Interviewer: How does the starting minibinder sit on its target, cyclic pyranopterin monophosphate synthase?

The target sequence is MSDRLSHADEAGRARMVDVSGKPETSRRALAEARLTFSAGILARVLSGDLPKGAVLETARLAGVMGAKRTSDLIPMCHPLRISEVRVEFEPAGEDVLRVEAEVRAVDRTGVEMEALCAASVAALTVYDMVKAVDRGLRMDGLLLLEKDGGKSGPWRRDG

The starting binder is GARAELRRLAKALLRLLYKHLMSNDEAERDRARDEARAVLEAYRRVAADDEVSPEDSYFARVFIEKMEEILNQ

Computed backbone of the complex, before any changes:
């Protein structure tokens, strides 16, 4: 990525460089998506007893790819050098799966969109791989949960 | 059986691809890529077995194409 910031700017401003001269800081964001399954299907996802194997592993990789390709999909997001993407899956009730995505980078901008993209793409991958055996599967609740490292300080949902 | 082996190889491959995409160490990224290619070749051989169902064969072909795309980035 170019070290030069290419923002739209007013003629005569000394440079957006002054704003972009801010030090890079450690940035973190945590997002979640939820999937609601028909009865009994989540247990099969968790045990790996499905025709399309490796569902959660494939979704984890898809989430990583989603985070890394966020600037290709979200027009106002700049490419970032992401240092970590963590995608986890957790039952949240008998038929609900939480997909949790945490993204970290050292950069001048936050990574909340990268975390949201990671969670959503991971969830969509689970959806795609399970849809043949669960016609009623739905994806619910794509949310940013936490972010850290910006000048406005930490943010947490539900506060 | 062939299905179980394809699943085992897919899991190994996906872990190696994570290292390839995310490691901060260039040598580790290169090793993970090389190991992933070897695992992908093994996956391809199992997928070619006559005992693999048409559905599993179709999935394997798509999976192989995607994995190759990632490895060639």
């Amino acid at each position: 990525m170019s070290d030069r910031l290419s923002h739209a700017d007013e003629a005569g401003r000394a440079r957006m460089v002054d704003v972009s001269g801010k030090p890079e800081t450690s940035r973190r964001a945590l997002a979640e998506a939820r999937l609601t399954f028909s009865a009994g299907i989540l247990a099969r996802v968790l045990s790996g007893d499905l025709p399309k194997g490796a569902v959660l592993e494939t979704a984890r990789l898809a989430g990583v790819m989603g985070a890394k390709r966020t600037s290709d999909l979200i027009p106002m997001c700049h490419p970032l050098r992401i240092s970590e993407v963590r995608v986890e899956f957790e039952p949240a009730g008998e038929d609900v799966l939480r997909v949790e995505a945490e993204v970290r980078a050292v950069d001048r901008t936050g990574v909340e969109m990268e975390a949201l993209c990671a969670a959503s793409v991971a969830a969509l991958t689970v959806y795609d791989m399970v849809k043949a055996v669960d016609r009623g599967l739905r994806m619910d609740g794509l949310l940013l949960l936490e972010k850290d490292g910006g000048k406005s300080g930490p943010w947490r949902r539900d506060g | 059986g062939a299905r179980a082996e394809l699943r085992r190889l897919a899991k190994a491959l996906l872990r190696l691809l994570y290292k390839h995409l995310m490691s901060n160490d260039e040598a580790e990224r290169d090793r993970a890529r090389d190991e992933a290619r070897a695992v992908l070749e093994a996956y391809r051989r199992v997928a070619a077995d006559d005992e693999v169902s048409p559905e599993d064969s179709y999935f394997a072909r798509v999976f192989i194409e995607k994995m190759e795309e990632i490895l060639n980035q």

Designer: Mostly through its first helix. Binder R7 hydrogen-bonds to the backbone of target L50, and binder K11 forms a salt bridge with target E57. Binder L14, L17, Y18, L21 and M22 cover a helical face around target L61 and V64, with Y18 and M22 reaching the target strand at V85. From the third helix, F59 meets target K52 and M129, and I70 meets target M65. All structures and binding effects here are computed, not measured.

Interviewer: With that binder as the baseline, what about L to Y at position 21, D to F at 56 and Q to D at 73?

Designer: The mutant scores below the baseline. L21 originally rests against target L61, while D56 and Q73 only graze the target. Tyrosine may be too bulky there, but without a reliable pose the cause stays open.

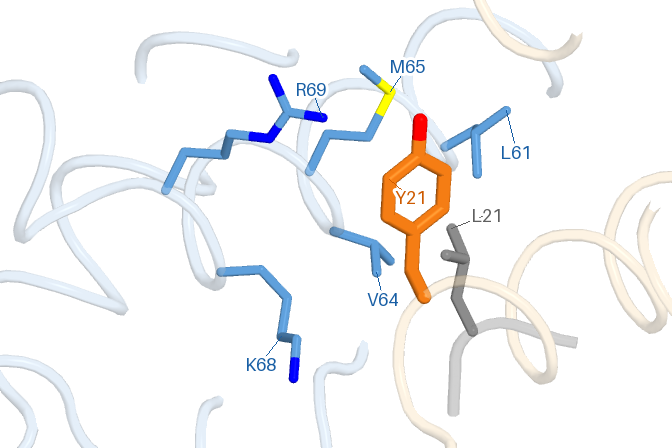
L to Y at position 21, with the old side chain gray, the new one orange and target residues, including L61, V64 and M65, blue. The close-ups each come from a single predicted structure, whose polar contacts are dashed; the text goes by what most predictions agree on, which may be fewer bonds.

Interviewer: And K to A at position 11, M to H at 22 and I to V at 70?

Designer: The predicted effect is strongly negative. Alanine cannot keep the salt bridge to target E57, which may matter, but the mutant has no dependable placement and the mutations cannot be separated.

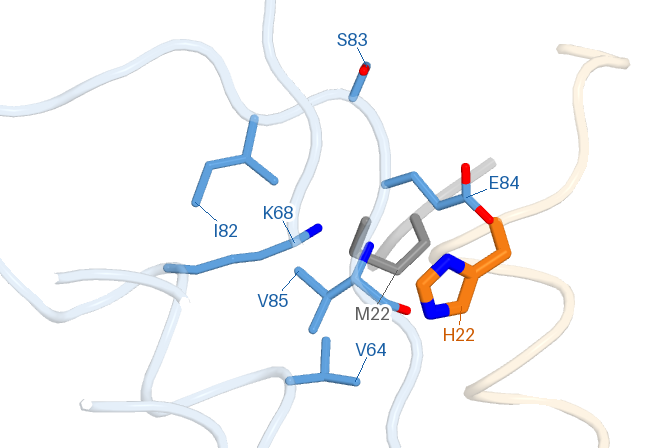
M to H at position 22, near target V64, E84 and V85.

Interviewer: What does M to S at position 22 do?

Designer: The modelled interaction gets much stronger, and this becomes the baseline. Methionine lies against target V64, E84 and V85. Serine still touches V64, and its backbone now hydrogen-bonds to that of V85. A small side chain probably lets the end of the helix approach the target strand. Elsewhere, binder R15 and Y18 gain contact with target E57 and R60 respectively, while binder F59 loses its packing.

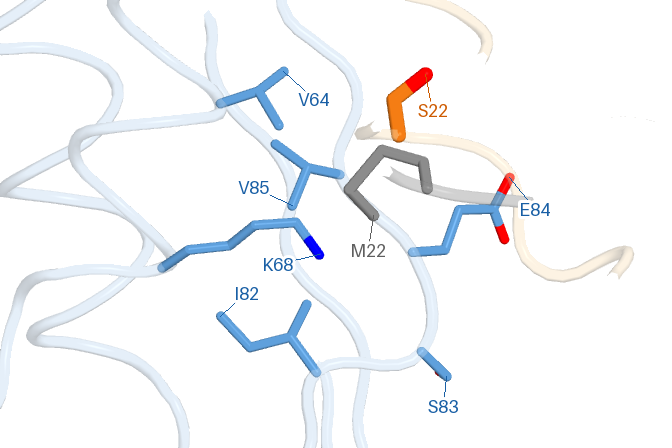
M to S at position 22, near target V64, E84 and V85.

Interviewer: How about A to R at position 12, I to V at 70 and Q to M at 73?

Designer: Together they are predicted to be beneficial, and all carry forward. V70 touches target L61 as well as M65. M73 settles against target M65 and R69, where glutamine only brushed R69, and binder L21 gains target V64 and K68. R12 makes no lasting contact. Broader hydrophobic coverage is a plausible reason, though no mutation is isolated.

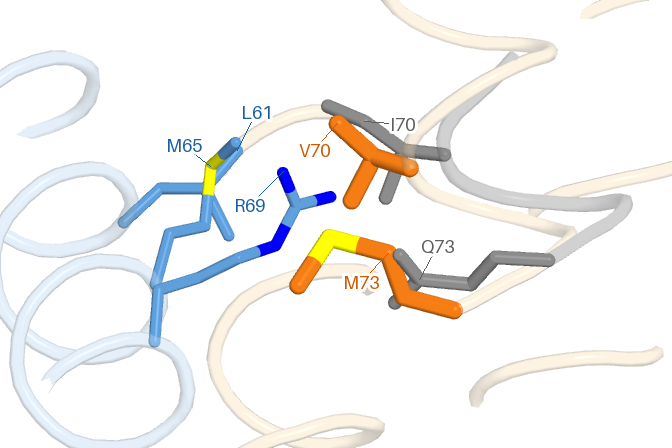
I to V at position 70 and Q to M at 73, with target L61, M65 and R69.

Interviewer: What follows from K to E at position 11, L to I at 21 and N to Q at 24?

Designer: The modelled interaction gets weaker. E11 puts a negative charge beside target E57, I21 trades packing against target K68 for L61, and Q24 lacks asparagine's hydrogen bond to target E84. Binder M73 also loses its packing. Any of these could contribute.

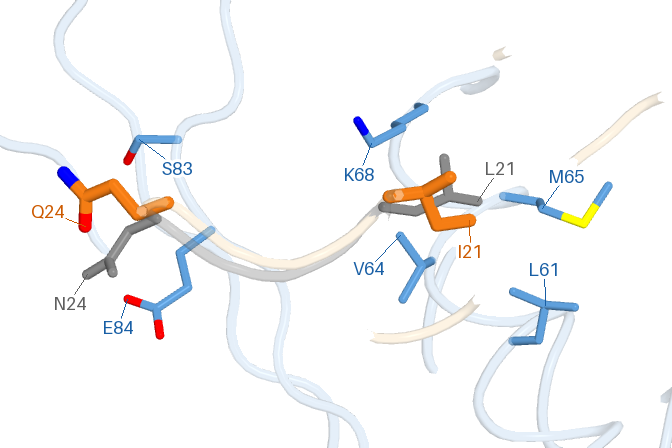
L to I at position 21 and N to Q at 24, with target L61, K68, S83 and E84.

Interviewer: And R to Q at position 15?

Designer: It is predicted to be neutral, so the baseline stays. Glutamine gives up the salt bridge to target E57, but binder K11 takes it over, which may compensate.

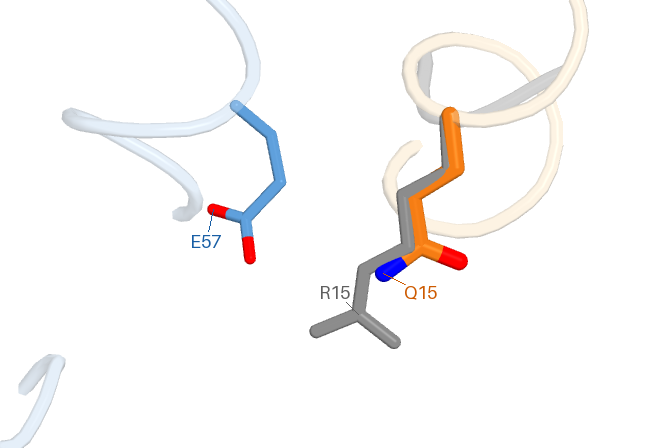
R to Q at position 15, beside target E57.

Interviewer: What about R to F at position 15, Y to A at 18 and L to E at 21?

Designer: That scores far below the baseline, with no trustworthy pose. In the baseline, R15 pairs with target E57, and L21 covers target V64 and K68. Y18 lies against target R60 and V64 and hydrogen-bonds to the V87 backbone. Removing the ring and putting a charge on that hydrophobic patch probably undermines the centre of the interface.

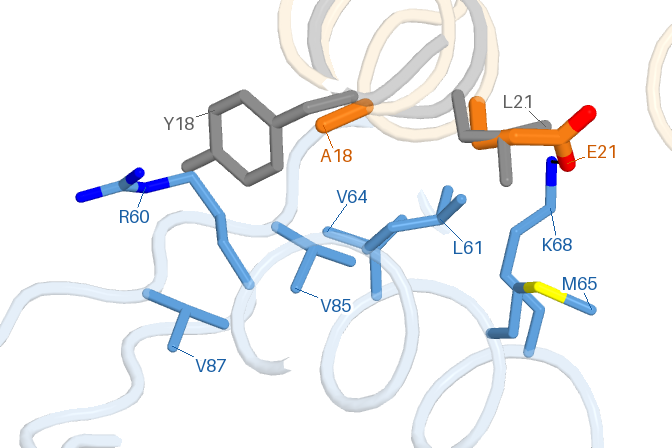
L to E at position 21 and Y to A at 18, with target R60, V64, K68 and V87.

Interviewer: How do R to Y at position 7, S to Y at 22 and S to H at 23 fare?

Designer: They are predicted to be very harmful. No convincing pose emerges, so I can only infer that tyrosine crowds the approach to target V85, or that losing R7's hydrogen bond, now to the backbone of target P51, is costly.

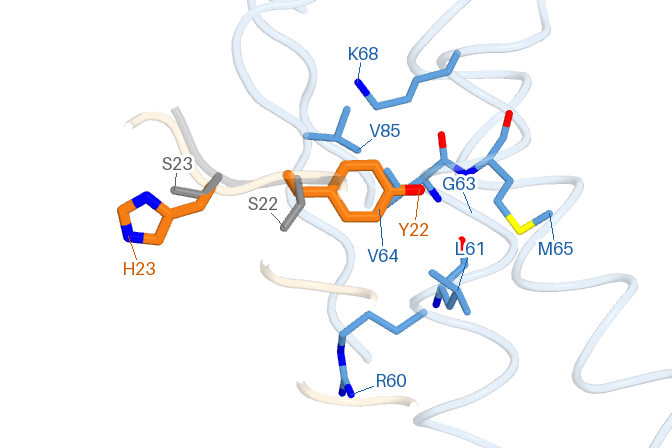
S to Y at position 22 and S to H at 23, laid onto the earlier pose, with target V64, K68 and V85.

Interviewer: And K to N at position 11, M to Y at 67 and M to Q at 73?

Designer: The modelled interaction gets much weaker. The mutations replace side chains that rest against target E57, M65 and R69, and add a ring where binder M67 skims target L61. The mutant's placement is too uncertain to say which matters.

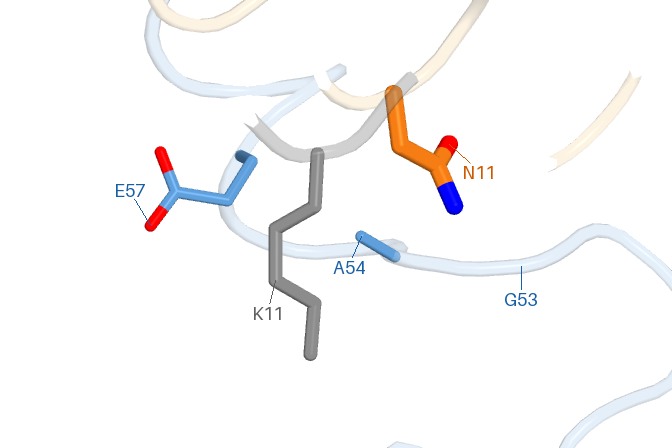
K to N at position 11, near target G53, A54 and E57.

Interviewer: What does A to L at position 2 do?

Designer: It scores level with the baseline and is not kept. Neither residue makes steady contact with the target.

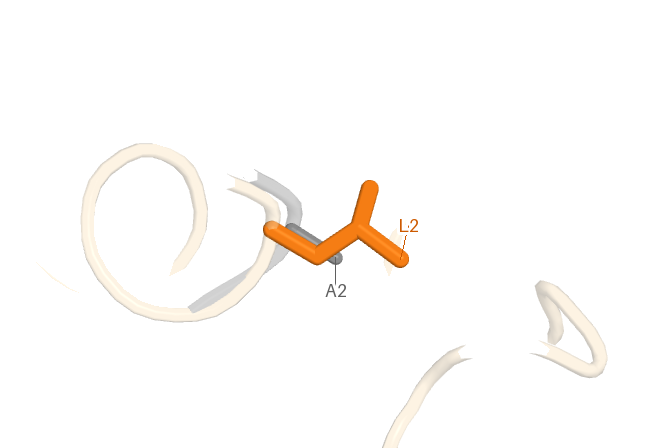
A to L at position 2, with no target residue close enough to draw.

Interviewer: What about L to V at position 17, L to I at 21 and S to Y at 23?

Designer: The predicted effect is negative. V17 still touches target L61 and Y23 gains target E84, but I21 again shifts its packing from target K68 to L61. Binder V70 loses target L61, and binder M73 loses target M65. Both mutants carrying I21 loosen that end of the binder, hinting that branching near the backbone fits poorly at 21.

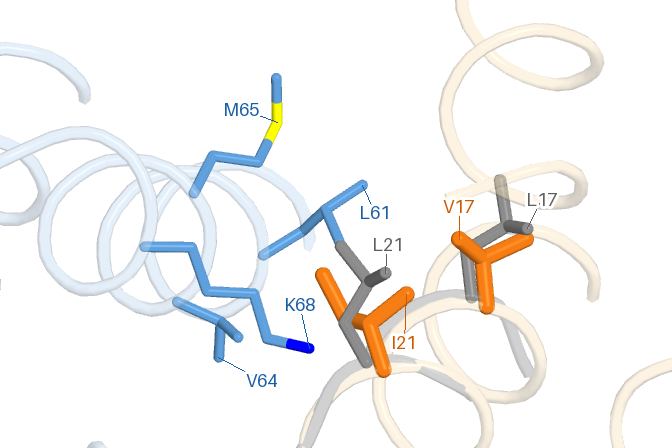
L to I at position 21 and L to V at 17, with target L61, V64, M65 and K68.

Interviewer: And K to Y at position 11, S to Y at 22 and V to Y at 70?

Designer: This mutant is predicted to be strongly deleterious and cannot be placed reliably. The original residues already touch target E57, V85 and M65 respectively, so there may be too little room for rings.

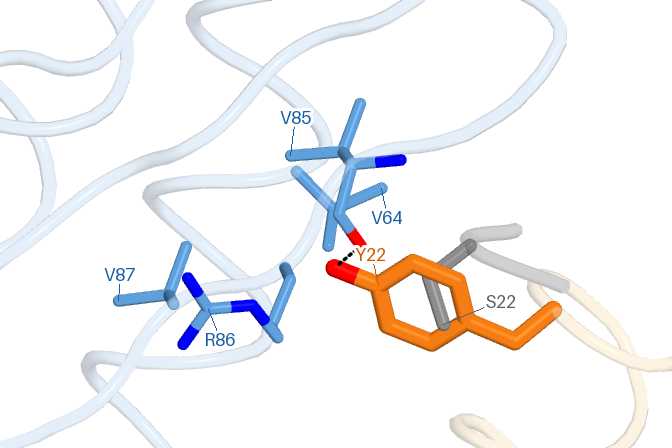
S to Y at position 22, near target V64, V85, R86 and V87.

Interviewer: How about K to H at position 11, R to K at 15 and L to I at 17?

Designer: It scores far below the baseline. K11 and R15 normally meet target E57, and L17 meets target L61. The substitutions look mild, so reach and shape may matter, but there is no credible pose to confirm that.

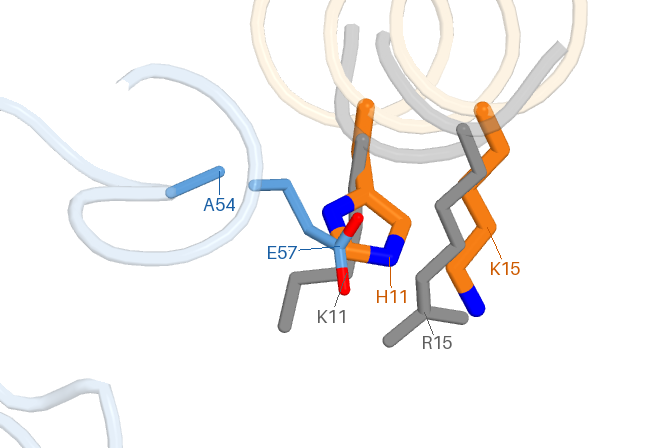
K to H at position 11 and R to K at 15, with target A54 and E57.

Interviewer: What happens with R to Q at position 15, S to T at 23 and N to D at 24?

Designer: The mutant scores above the baseline and replaces it. D24 exchanges asparagine's contacts with target E84 for packing and a backbone-to-backbone hydrogen bond with target S83, while T23 only brushes that strand. Q15 stays against target E57, and binder K11 resumes the salt bridge. Since Q15 alone is predicted to be harmless, the loop mutations may supply the gain, despite binder R29 now sitting near the similarly charged target K68.

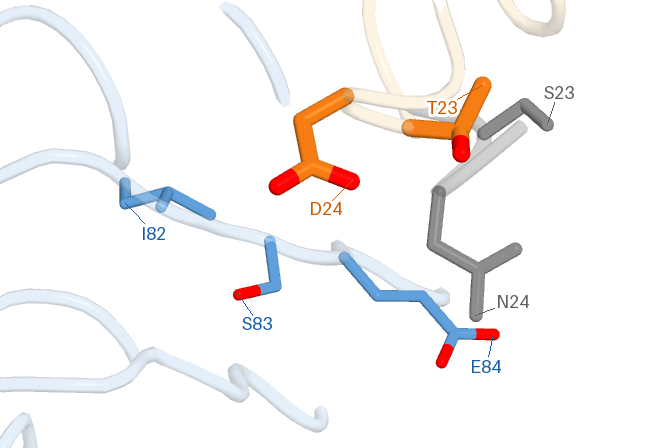
N to D at position 24 and S to T at 23, with the old binder laid onto the new pose beside target I82, S83 and E84.

Interviewer: And Y to A at position 58?

Designer: The modelled interaction is essentially unchanged, and the baseline stays. Neither side chain engages the target consistently.

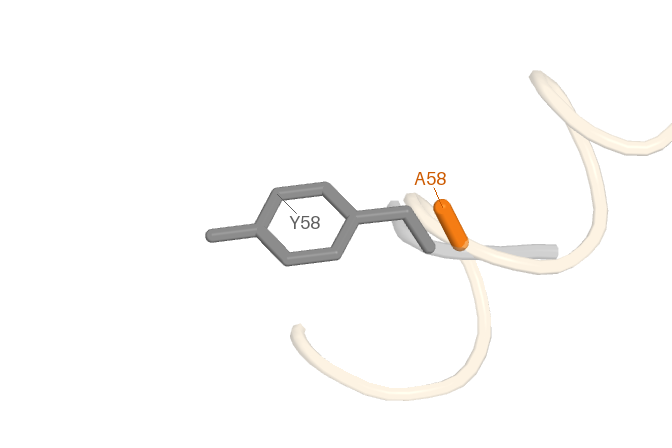
Y to A at position 58, with no target residue within drawing range.

Interviewer: What about L to A at position 13, D to R at 34 and K to R at 66?

Designer: The predicted effect is strongly negative. R66 gains a salt bridge to target D128, but the pose shifts and binder L21 loses its backbone hydrogen bond to target K68. None of the original residues steadily touches the target, so the effect may be indirect, perhaps through the binder's own helix packing.

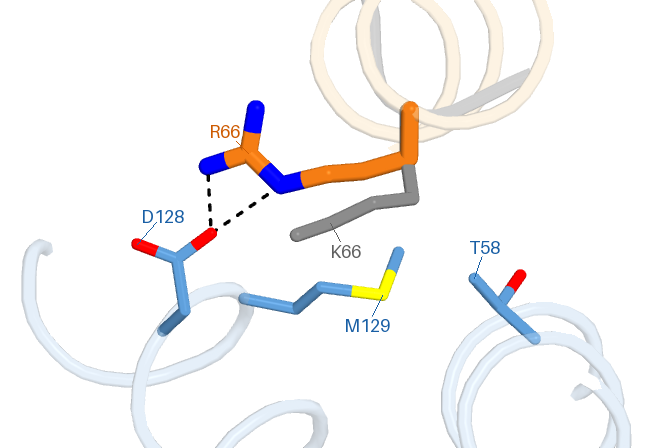
K to R at position 66, with the old binder laid onto the new pose near target T58, D128 and M129.

Interviewer: How do R to W at position 7, S to L at 22 and T to Q at 23 fare?

Designer: They are predicted to be highly deleterious, leaving no well-defined pose. Tryptophan may not reproduce arginine's hydrogen bond to target P51, and leucine may obstruct the backbone pairing with target V85. Neither explanation is tested alone.

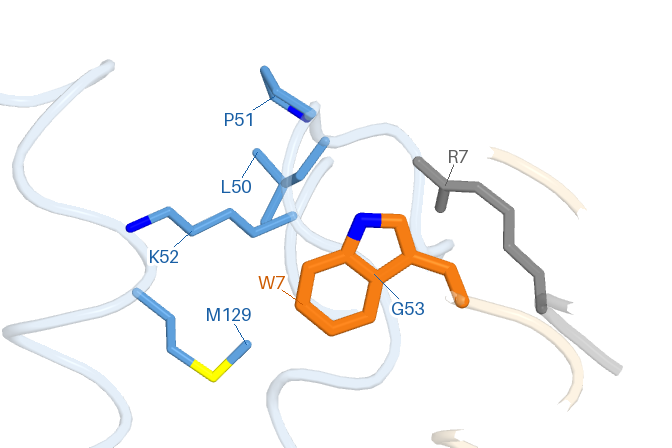
R to W at position 7, near target L50, P51, K52 and M129.

Interviewer: Which design comes out best overall?

Designer: The one carrying R12, Q15, S22, T23, D24, V70 and M73. It scores far above the start, and its interface is predicted with confidence.

Its sequence is GARAELRRLAKRLLQLLYKHLSTDDEAERDRARDEARAVLEAYRRVAADDEVSPEDSYFARVFIEKMEEVLNM

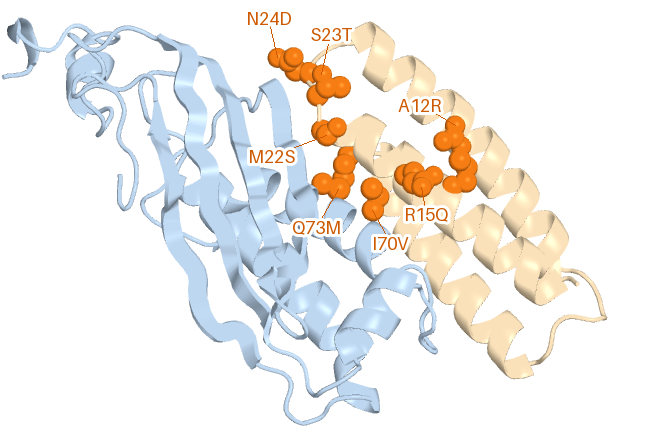
The final complex, with the target pale blue, the binder pale orange and side chains that differ from the start as orange spheres.

Interviewer: So what does this target want from a binder?

Designer: The predictions favor hydrophobic cover over target T58, L61, V64 and M65, supplied by binder L14, L17, Y18, L21, V70 and M73. They also favor backbone pairing with target V85 and S83, through a small serine at binder position 22 and a short polar aspartate at 24. Serine has the clearest support, because its predicted benefit appears on its own. Target E57 suits a positive partner, either binder K11 or R15, while binder R7 and Y18 offer hydrogen bonds to the target backbone.

They disfavor bulk at binder position 22, a negative charge at 11, and replacing R7, Y18 or L21, although those warnings rest mostly on combined mutations. Binder positions 2 and 58 tolerate the mutations tried, but changes outside the interface can still disturb the modelled pose.